Scientist: What surface does this nanobody cover on its target, an SH3 domain-containing protein from Streptomyces?

The target sequence is MGMRQMKRKAGAVLVATALLTGVSGFAAASSAQAAEAATCWGTNVTNNSSLETTMKGTYNLKVGVGTVCGNVRSVSTGSTFYVWCGAINPDSGVLWFLGRVKGDPTSKIGYMSSDNLNYVSGTWSYC

The starting binder is QVQLQESGGGLVQAGESLRLSCAASGGTSSIKVMGWFRQAPGKEREFVASIWWPGGTTYAMDFVKGRFTISRDNSKNTLYLQMNSLKPEDTAVYYCAASESLSMSDKTRKYDYWGQGTQVTVSS

A model of the two together, with the target as the first chain:
Amino acid sequence: MGMRQMKRKAGAVLVATALLTGVSGFAAASSAQAAEAATCWGTNVTNNSSLETTMKGTYNLKVGVGTVCGNVRSVSTGSTFYVWCGAINPDSGVLWFLGRVKGDPTSKIGYMSSDNLNYVSGTWSYC
Amino acid sequence: QVQLQESGGGLVQAGESLRLSCAASGGTSSIKVMGWFRQAPGKEREFVASIWWPGGTTYAMDFVKGRFTISRDNSKNTLYLQMNSLKPEDTAVYYCAASESLSMSDKTRKYDYWGQGTQVTVSS
């Protein structure tokens, strides 16, 4: 009986650093636990801010407030990001901004972690 | 080099109020966020509240909402924490912190400068 059952520790968590190997098994996967607990948060959409920023590096614009949220698109280092409003992710305590990238022909808005941004000018308010 | 100095701590009875002050000096034009943390005996340092320095937007933990108010005086480069309805569990050393980054985080590692702390003791 070489069949290895995956342990349903989703609720329980015996994470392991575990071991991984293509076949098993989880163990005390603290990183997996954090990912499973995280929520993609949303906000109302409003533009009440004048904050201008630039990208510290290349990161994804997100569909919501949190790293677990889906991606809108990649945004390159040095791009200008215009902030519409901000929200604190209640799980991580990190400030995120809803806004748009300067010169983006799609005109899509999305969320960017404040950790990824350099201050240029202006100020921000809550969404 | 930015320096932070807290004052206003002391011994008070439960239900009373205190106002803490934190004077910032040296190179302060680069500060974007200031905040308060606290550490009770035997516990890890805990975020209380922060303020976006240029614009005054605040962030506070749920356990202090309604009782504590963070504020600033731009002309004096001074951060305040008004603490009302104090409880014995508010007893801690309170630390002022500042960051040059845009991030308003509840994590100590995101803050670049720290004061020496001021003791607040609330007796029942």

Colleague: It covers strands, loops and a short helix toward the target's C-terminus, including Tyr119, Trp124, Tyr126 and the acidic Asp115. Numbering is sequential along each chain, without an antibody scheme. All structures and binding effects here come from prediction, not from laboratory measurement.

Scientist: The binder's Lys32, in CDR1, rests against the target's Tyr119. With lysine 32 to leucine, would binding get stronger?

Colleague: Yes, it is predicted to, and this becomes the best design so far. Leu32 still lies on Tyr119, probably suiting the ring better as an uncharged, hydrophobic partner. The gain comes despite two lost hydrogen bonds, from binder Ser103 to target Asp115 and from binder Lys107 to the target's Ser92 backbone.

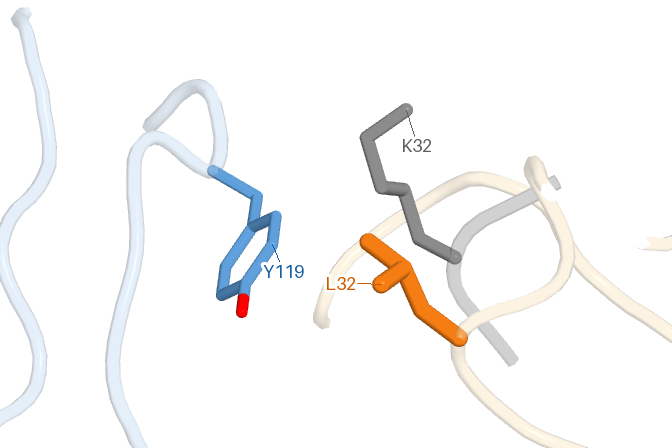
Lysine 32 to leucine beside Tyr119, with the old side chain gray, the new one orange and the target's residues blue. Throughout, dashed lines are the polar contacts of just the one model drawn; the text goes by what most predictions agree on, which may be fewer bonds.

Scientist: In CDR3, Ser103 now just grazes the target's Ser114 and Asp115, and Lys107 its Ser92. True or false: serine 103 to tyrosine with lysine 107 to arginine changes binding very little.

Colleague: False; predicted binding deteriorates. Tyr103 lies against the target's Val94 and Asp115, while Arg107 hardly reaches Ser92. The added contact doesn't explain the loss, and neither substitution is isolated.

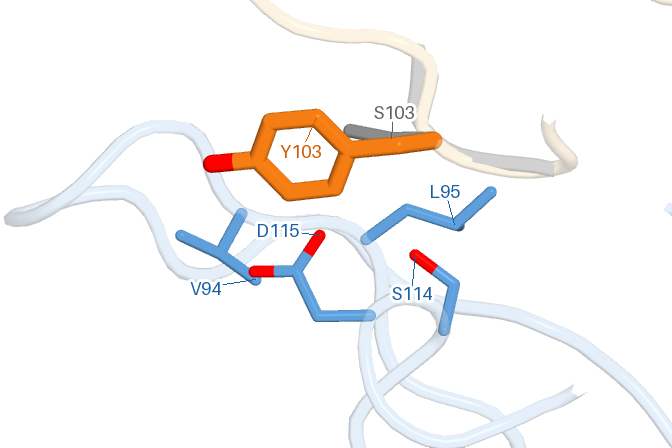
Serine 103 to tyrosine near the target's Val94, Leu95, Ser114 and Asp115.

Scientist: The binder's Leu102, in CDR3, nestles among the target's Leu51, Phe97, Leu117 and Tyr119. Does affinity improve with leucine 102 to lysine, serine 103 to tyrosine and leucine 32 to serine?

Colleague: No, predicted affinity drops sharply, and no reliable pose emerges. Putting a charge in a hydrophobic patch while shrinking Tyr119's other leucine partner is a plausible cause.

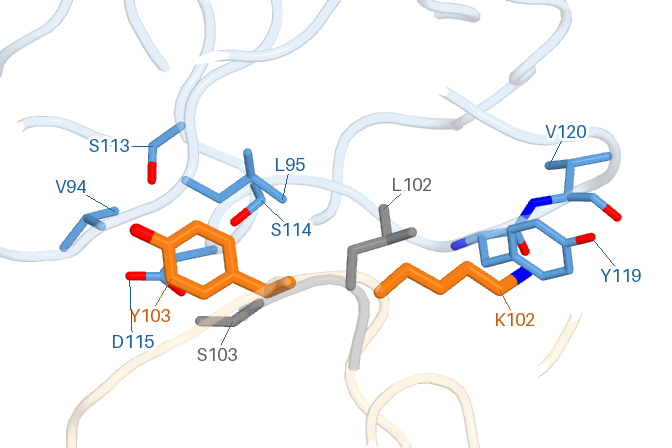
Leucine 102 to lysine and serine 103 to tyrosine, overlaid on the earlier pose near the target's Val94, Asp115 and Tyr119.

Scientist: Thr57, in CDR2, hydrogen-bonds to the target's Trp124 backbone and touches Trp124 and Tyr126. What is expected from threonine 57 to serine, with leucine 32 to phenylalanine next to Tyr119?

Colleague: Probably much weaker binding, with the binder's placement uncertain. Serine keeps the hydroxyl but lacks a methyl that may fit against those rings, and phenylalanine adds bulk. Either could matter.

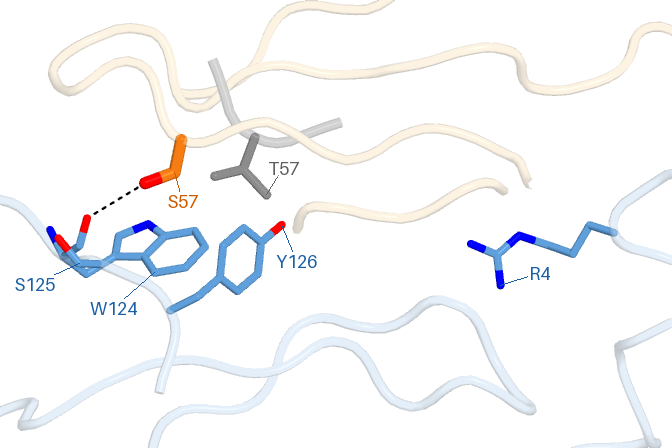
Threonine 57 to serine near the target's Trp124, Ser125 and Tyr126.

Scientist: Does leucine 102 to isoleucine alone, in that hydrophobic patch, give stronger binding than the best design so far?

Colleague: No; predicted binding is about the same, so leucine stays. Ile102 keeps the target's Phe97, Leu117 and Tyr119 and trades Leu51 for Ser114. The patch apparently accepts either shape of this medium-sized hydrophobic side chain.

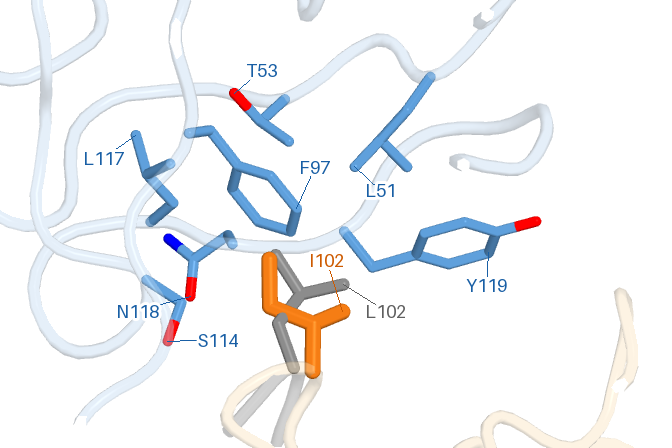
Leucine 102 to isoleucine among the target's Leu51, Phe97, Ser114, Leu117 and Tyr119.

Scientist: Tyr59, in CDR2, leans on the target's Ile88. Would binding strengthen with tyrosine 59 to isoleucine, leucine 32 to asparagine and serine 103 to phenylalanine?

Colleague: No, it is predicted to weaken greatly, leaving no trustworthy pose. Losing a ring at Ile88 and placing a polar amide by Tyr119 may both cost hydrophobic contact, but the three effects can't be separated.

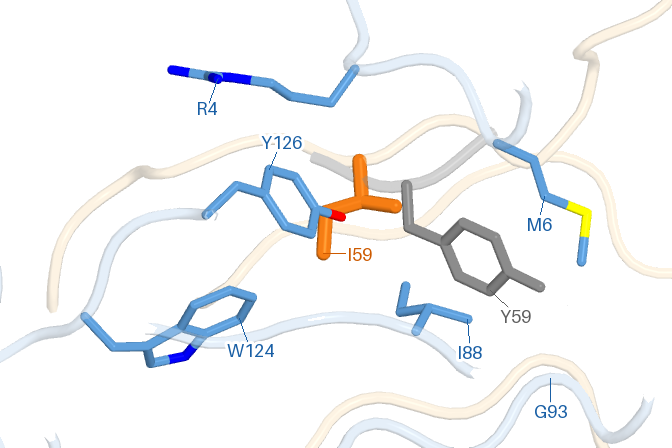
Tyrosine 59 to isoleucine, overlaid on the earlier pose near the target's Ile88, Trp124 and Tyr126.

Scientist: Also in CDR2, Gly55 brushes the target's Thr123, and the Thr58 backbone hydrogen-bonds to its Tyr126. True or false: glycine 55 to lysine, threonine 58 to valine and tyrosine 59 to asparagine together change little.

Colleague: False; computed binding deteriorates badly. Lys55 meets the target's Thr123 and hydrogen-bonds to Ser125, Val58 keeps the backbone bond, and Asn59 still touches Ile88. But the binder shifts, regaining the Ser103 bond to Asp115 while its Trp52 stops packing against Thr123. The new bonds apparently don't compensate for the altered fit.

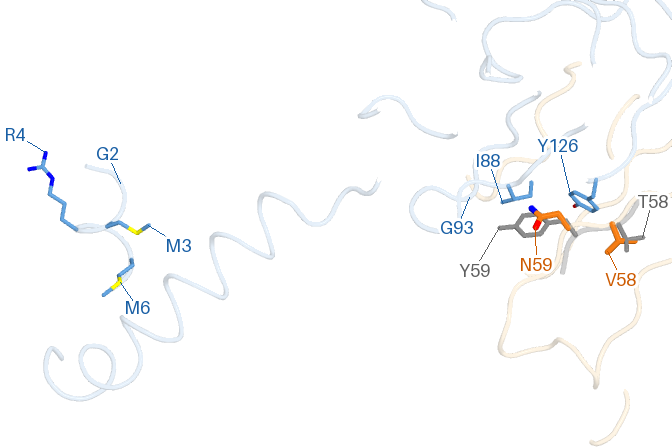
Tyrosine 59 to asparagine and threonine 58 to valine near the target's Met3, Ile88 and Tyr126.

Scientist: Met104, in CDR3, lies against the target's Leu95 and Trp124. Does methionine 104 to glutamate improve affinity, combined with threonine 58 to aspartate by Tyr126?

Colleague: No, modelled affinity falls steeply, and the complex has no dependable arrangement. Burying a carboxylate against leucine and tryptophan is likely costly, though Asp58 may contribute.

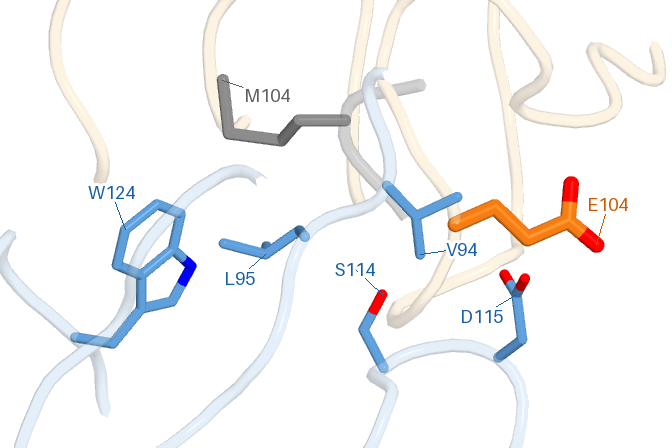
Methionine 104 to glutamate, overlaid on the earlier pose near the target's Leu95 and Trp124.

Scientist: What is expected from leucine 32 to serine with tyrosine 59 to phenylalanine, at the Tyr119 and Ile88 contacts?

Colleague: Probably greatly diminished binding. Phe59 keeps Ile88, but Ser32 makes no stable contact. The binder moves: Ser103 bonds to Asp115, while Trp52 loses its hydrogen bond to the target's Thr123 and Leu102 leaves Leu51 and Leu117. Serine may be too small to brace against Tyr119, though the missing tyrosine hydroxyl could also matter.

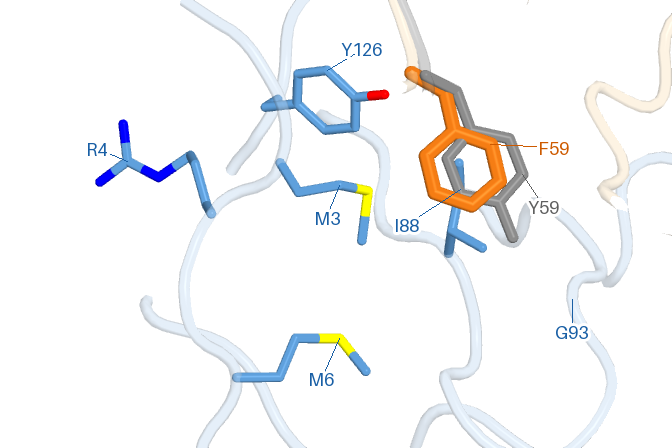
Tyrosine 59 to phenylalanine near the target's Met3, Ile88 and Tyr126.

Scientist: Take the binder's contacts with Tyr119, Ile88 and the Phe97 patch together. Do leucine 32 to phenylalanine, tyrosine 59 to phenylalanine and leucine 102 to phenylalanine bring stronger binding?

Colleague: No, predicted binding weakens greatly. Phe32 touches the target's Tyr119, Phe59 its Met3 and Ile88, and Phe102 its Thr53, Phe97, Leu117, Asn118 and Tyr119. In the shifted pose, Ser103 engages Ser114 and Asp115, but Trp52 loses its Thr123 bond. The larger rings may displace the binder despite their broad contact.

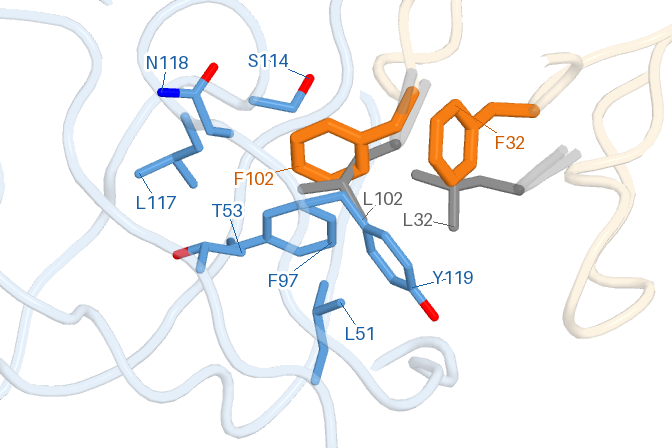
Leucine 102 to phenylalanine and leucine 32 to phenylalanine near the target's Phe97, Leu117 and Tyr119.

Scientist: Thr58 binds the target's Tyr126 through its backbone. With only threonine 58 to leucine, would binding get stronger?

Colleague: No, it is predicted to weaken. The backbone bond survives, so the contacts offer no explanation. Threonine may help maintain the local backbone shape.

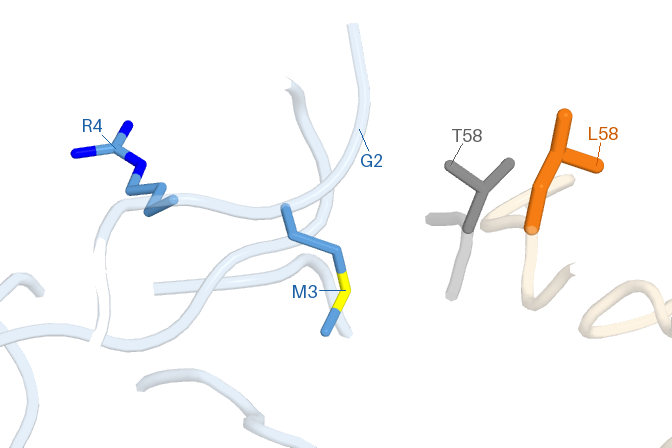
Threonine 58 to leucine near the target's Gly2, Met3 and Arg4.

Scientist: Lys110, in CDR3, forms a salt bridge with the target's Asp115. True or false: lysine 110 to asparagine with threonine 58 to tryptophan changes binding very little.

Colleague: False; modelled binding deteriorates. Trp58 keeps the backbone bond and reaches the target's Met3, and Ser103 bonds to Asp115, but Asn110 only skims that aspartate. The lost salt bridge is a likely cost, although replacing Thr58 may hurt too.

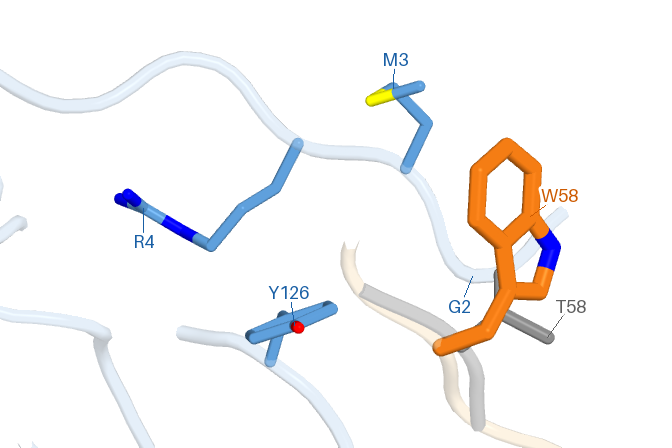
Threonine 58 to tryptophan near the target's Met3, Arg4 and Tyr126.

Scientist: Does affinity improve with leucine 102 to aspartate in the Phe97 patch, plus lysine 107 to arginine at the edge of Ser92?

Colleague: No, predicted affinity drops sharply, without a credible pose. Variants with either charge at 102 now fare badly, suggesting that the patch needs a nonpolar partner, though neither charge appears alone.

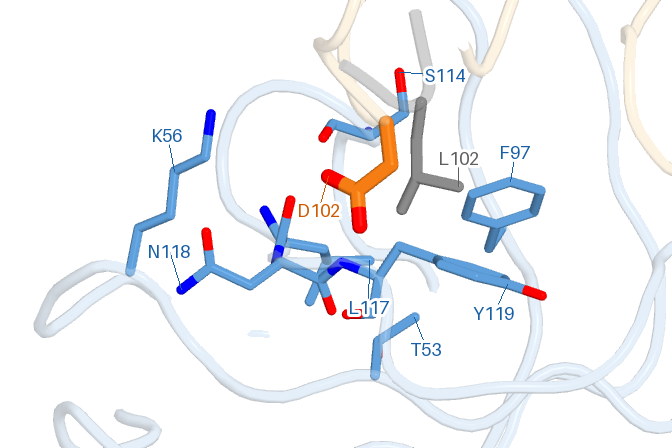
Leucine 102 to aspartate, overlaid on the earlier pose near the target's Phe97, Leu117 and Tyr119.

Scientist: Asp106, in CDR3, lightly touches the target's Ser92 and Gly93. What is expected from aspartate 106 to asparagine, with its neighbour changed from lysine 107 to arginine?

Colleague: Probably improved binding, and both substitutions join Leu32 in the best design so far. Asn106 settles against Gly93, and Arg107 forms a salt bridge with the target's Asp115. Removing the adjacent negative charge may free arginine to reach it, since that bridge is absent in the variant with Tyr103 and Arg107. The credit belongs to the pair.

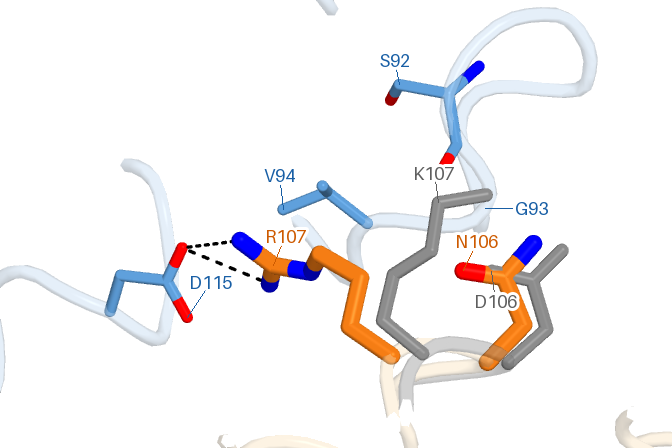
Aspartate 106 to asparagine and lysine 107 to arginine near the target's Ser92, Gly93, Val94 and Asp115.

Scientist: Trp52, in CDR2, contacts the target's Tyr119, Thr123 and Trp124 and hydrogen-bonds to Thr123. Ser103 grazes Ser114 and Asp115, and Ser105 grazes Gly93. Do tryptophan 52 to phenylalanine, serine 103 to aspartate and serine 105 to glycine bring stronger binding?

Colleague: Yes, stronger binding is predicted, and all three are kept. Phe52 retains the packing without the hydrogen bond, and Gly105 remains marginal. Asp103 hydrogen-bonds to the target's Ser114 and Leu95 backbone, though it sits near the like-charged Asp115. Binder Pro54 gains Tyr119 and Arg107 gains Val94, while Leu102 loses Leu51. The new bonds may outweigh the repulsion, perhaps softened by Arg107 and Lys110, but no substitution is isolated.

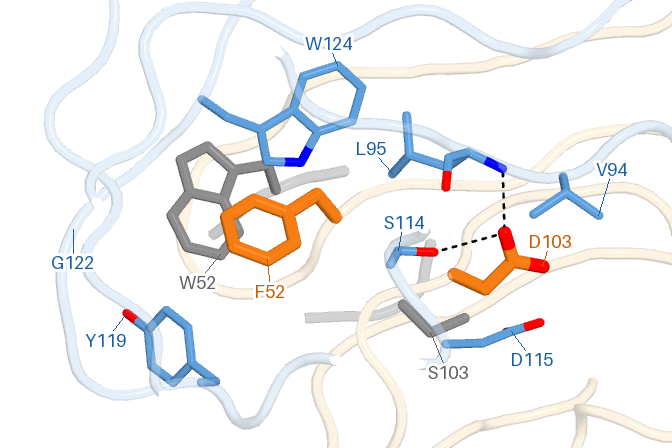
Tryptophan 52 to phenylalanine and serine 103 to aspartate near the target's Leu95, Ser114, Asp115, Tyr119 and Trp124.

Scientist: Which design is best overall?

Colleague: That variant, carrying Leu32, Phe52, Asp103, Gly105, Asn106 and Arg107. Its modelled interface is confident, and it is predicted to bind far better than the start.

Its sequence is QVQLQESGGGLVQAGESLRLSCAASGGTSSILVMGWFRQAPGKEREFVASIFWPGGTTYAMDFVKGRFTISRDNSKNTLYLQMNSLKPEDTAVYYCAASESLDMGNRTRKYDYWGQGTQVTVSS

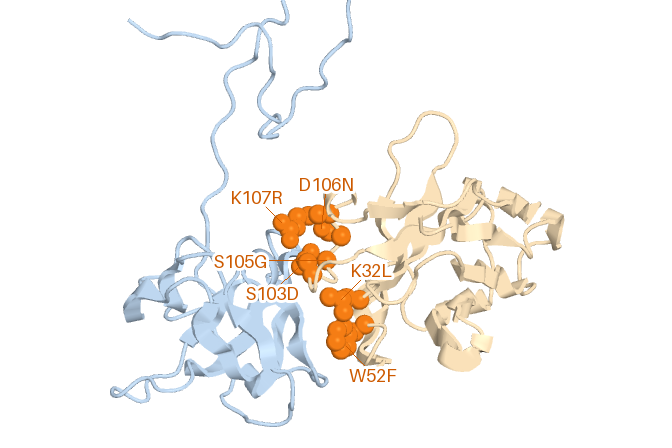
The whole final complex, with the target pale blue, the binder pale orange and the side chains that differ from the start as orange spheres.

Scientist: So what does this target want from a binder?

Colleague: The predictions favor well-fitted hydrophobic side chains: leucine at binder position 32 against Tyr119, leucine or isoleucine at 102 against Phe97, Leu117 and Tyr119, and methionine at 104 against Leu95 and Trp124. In CDR2 they favor an aromatic at 52, Tyr59 on Ile88, and threonines at 57 and 58, bonding to Trp124 and Tyr126. Around the target's Asp115, they favor positive charges at 107 and 110, with a neutral 106 and a hydrogen-bond acceptor at 103.

They disfavor leucine at 58 and, judging only from combined substitutions, charges at 102 or 104, small polar residues at 32, and bulky rings at 32, 102 or 103.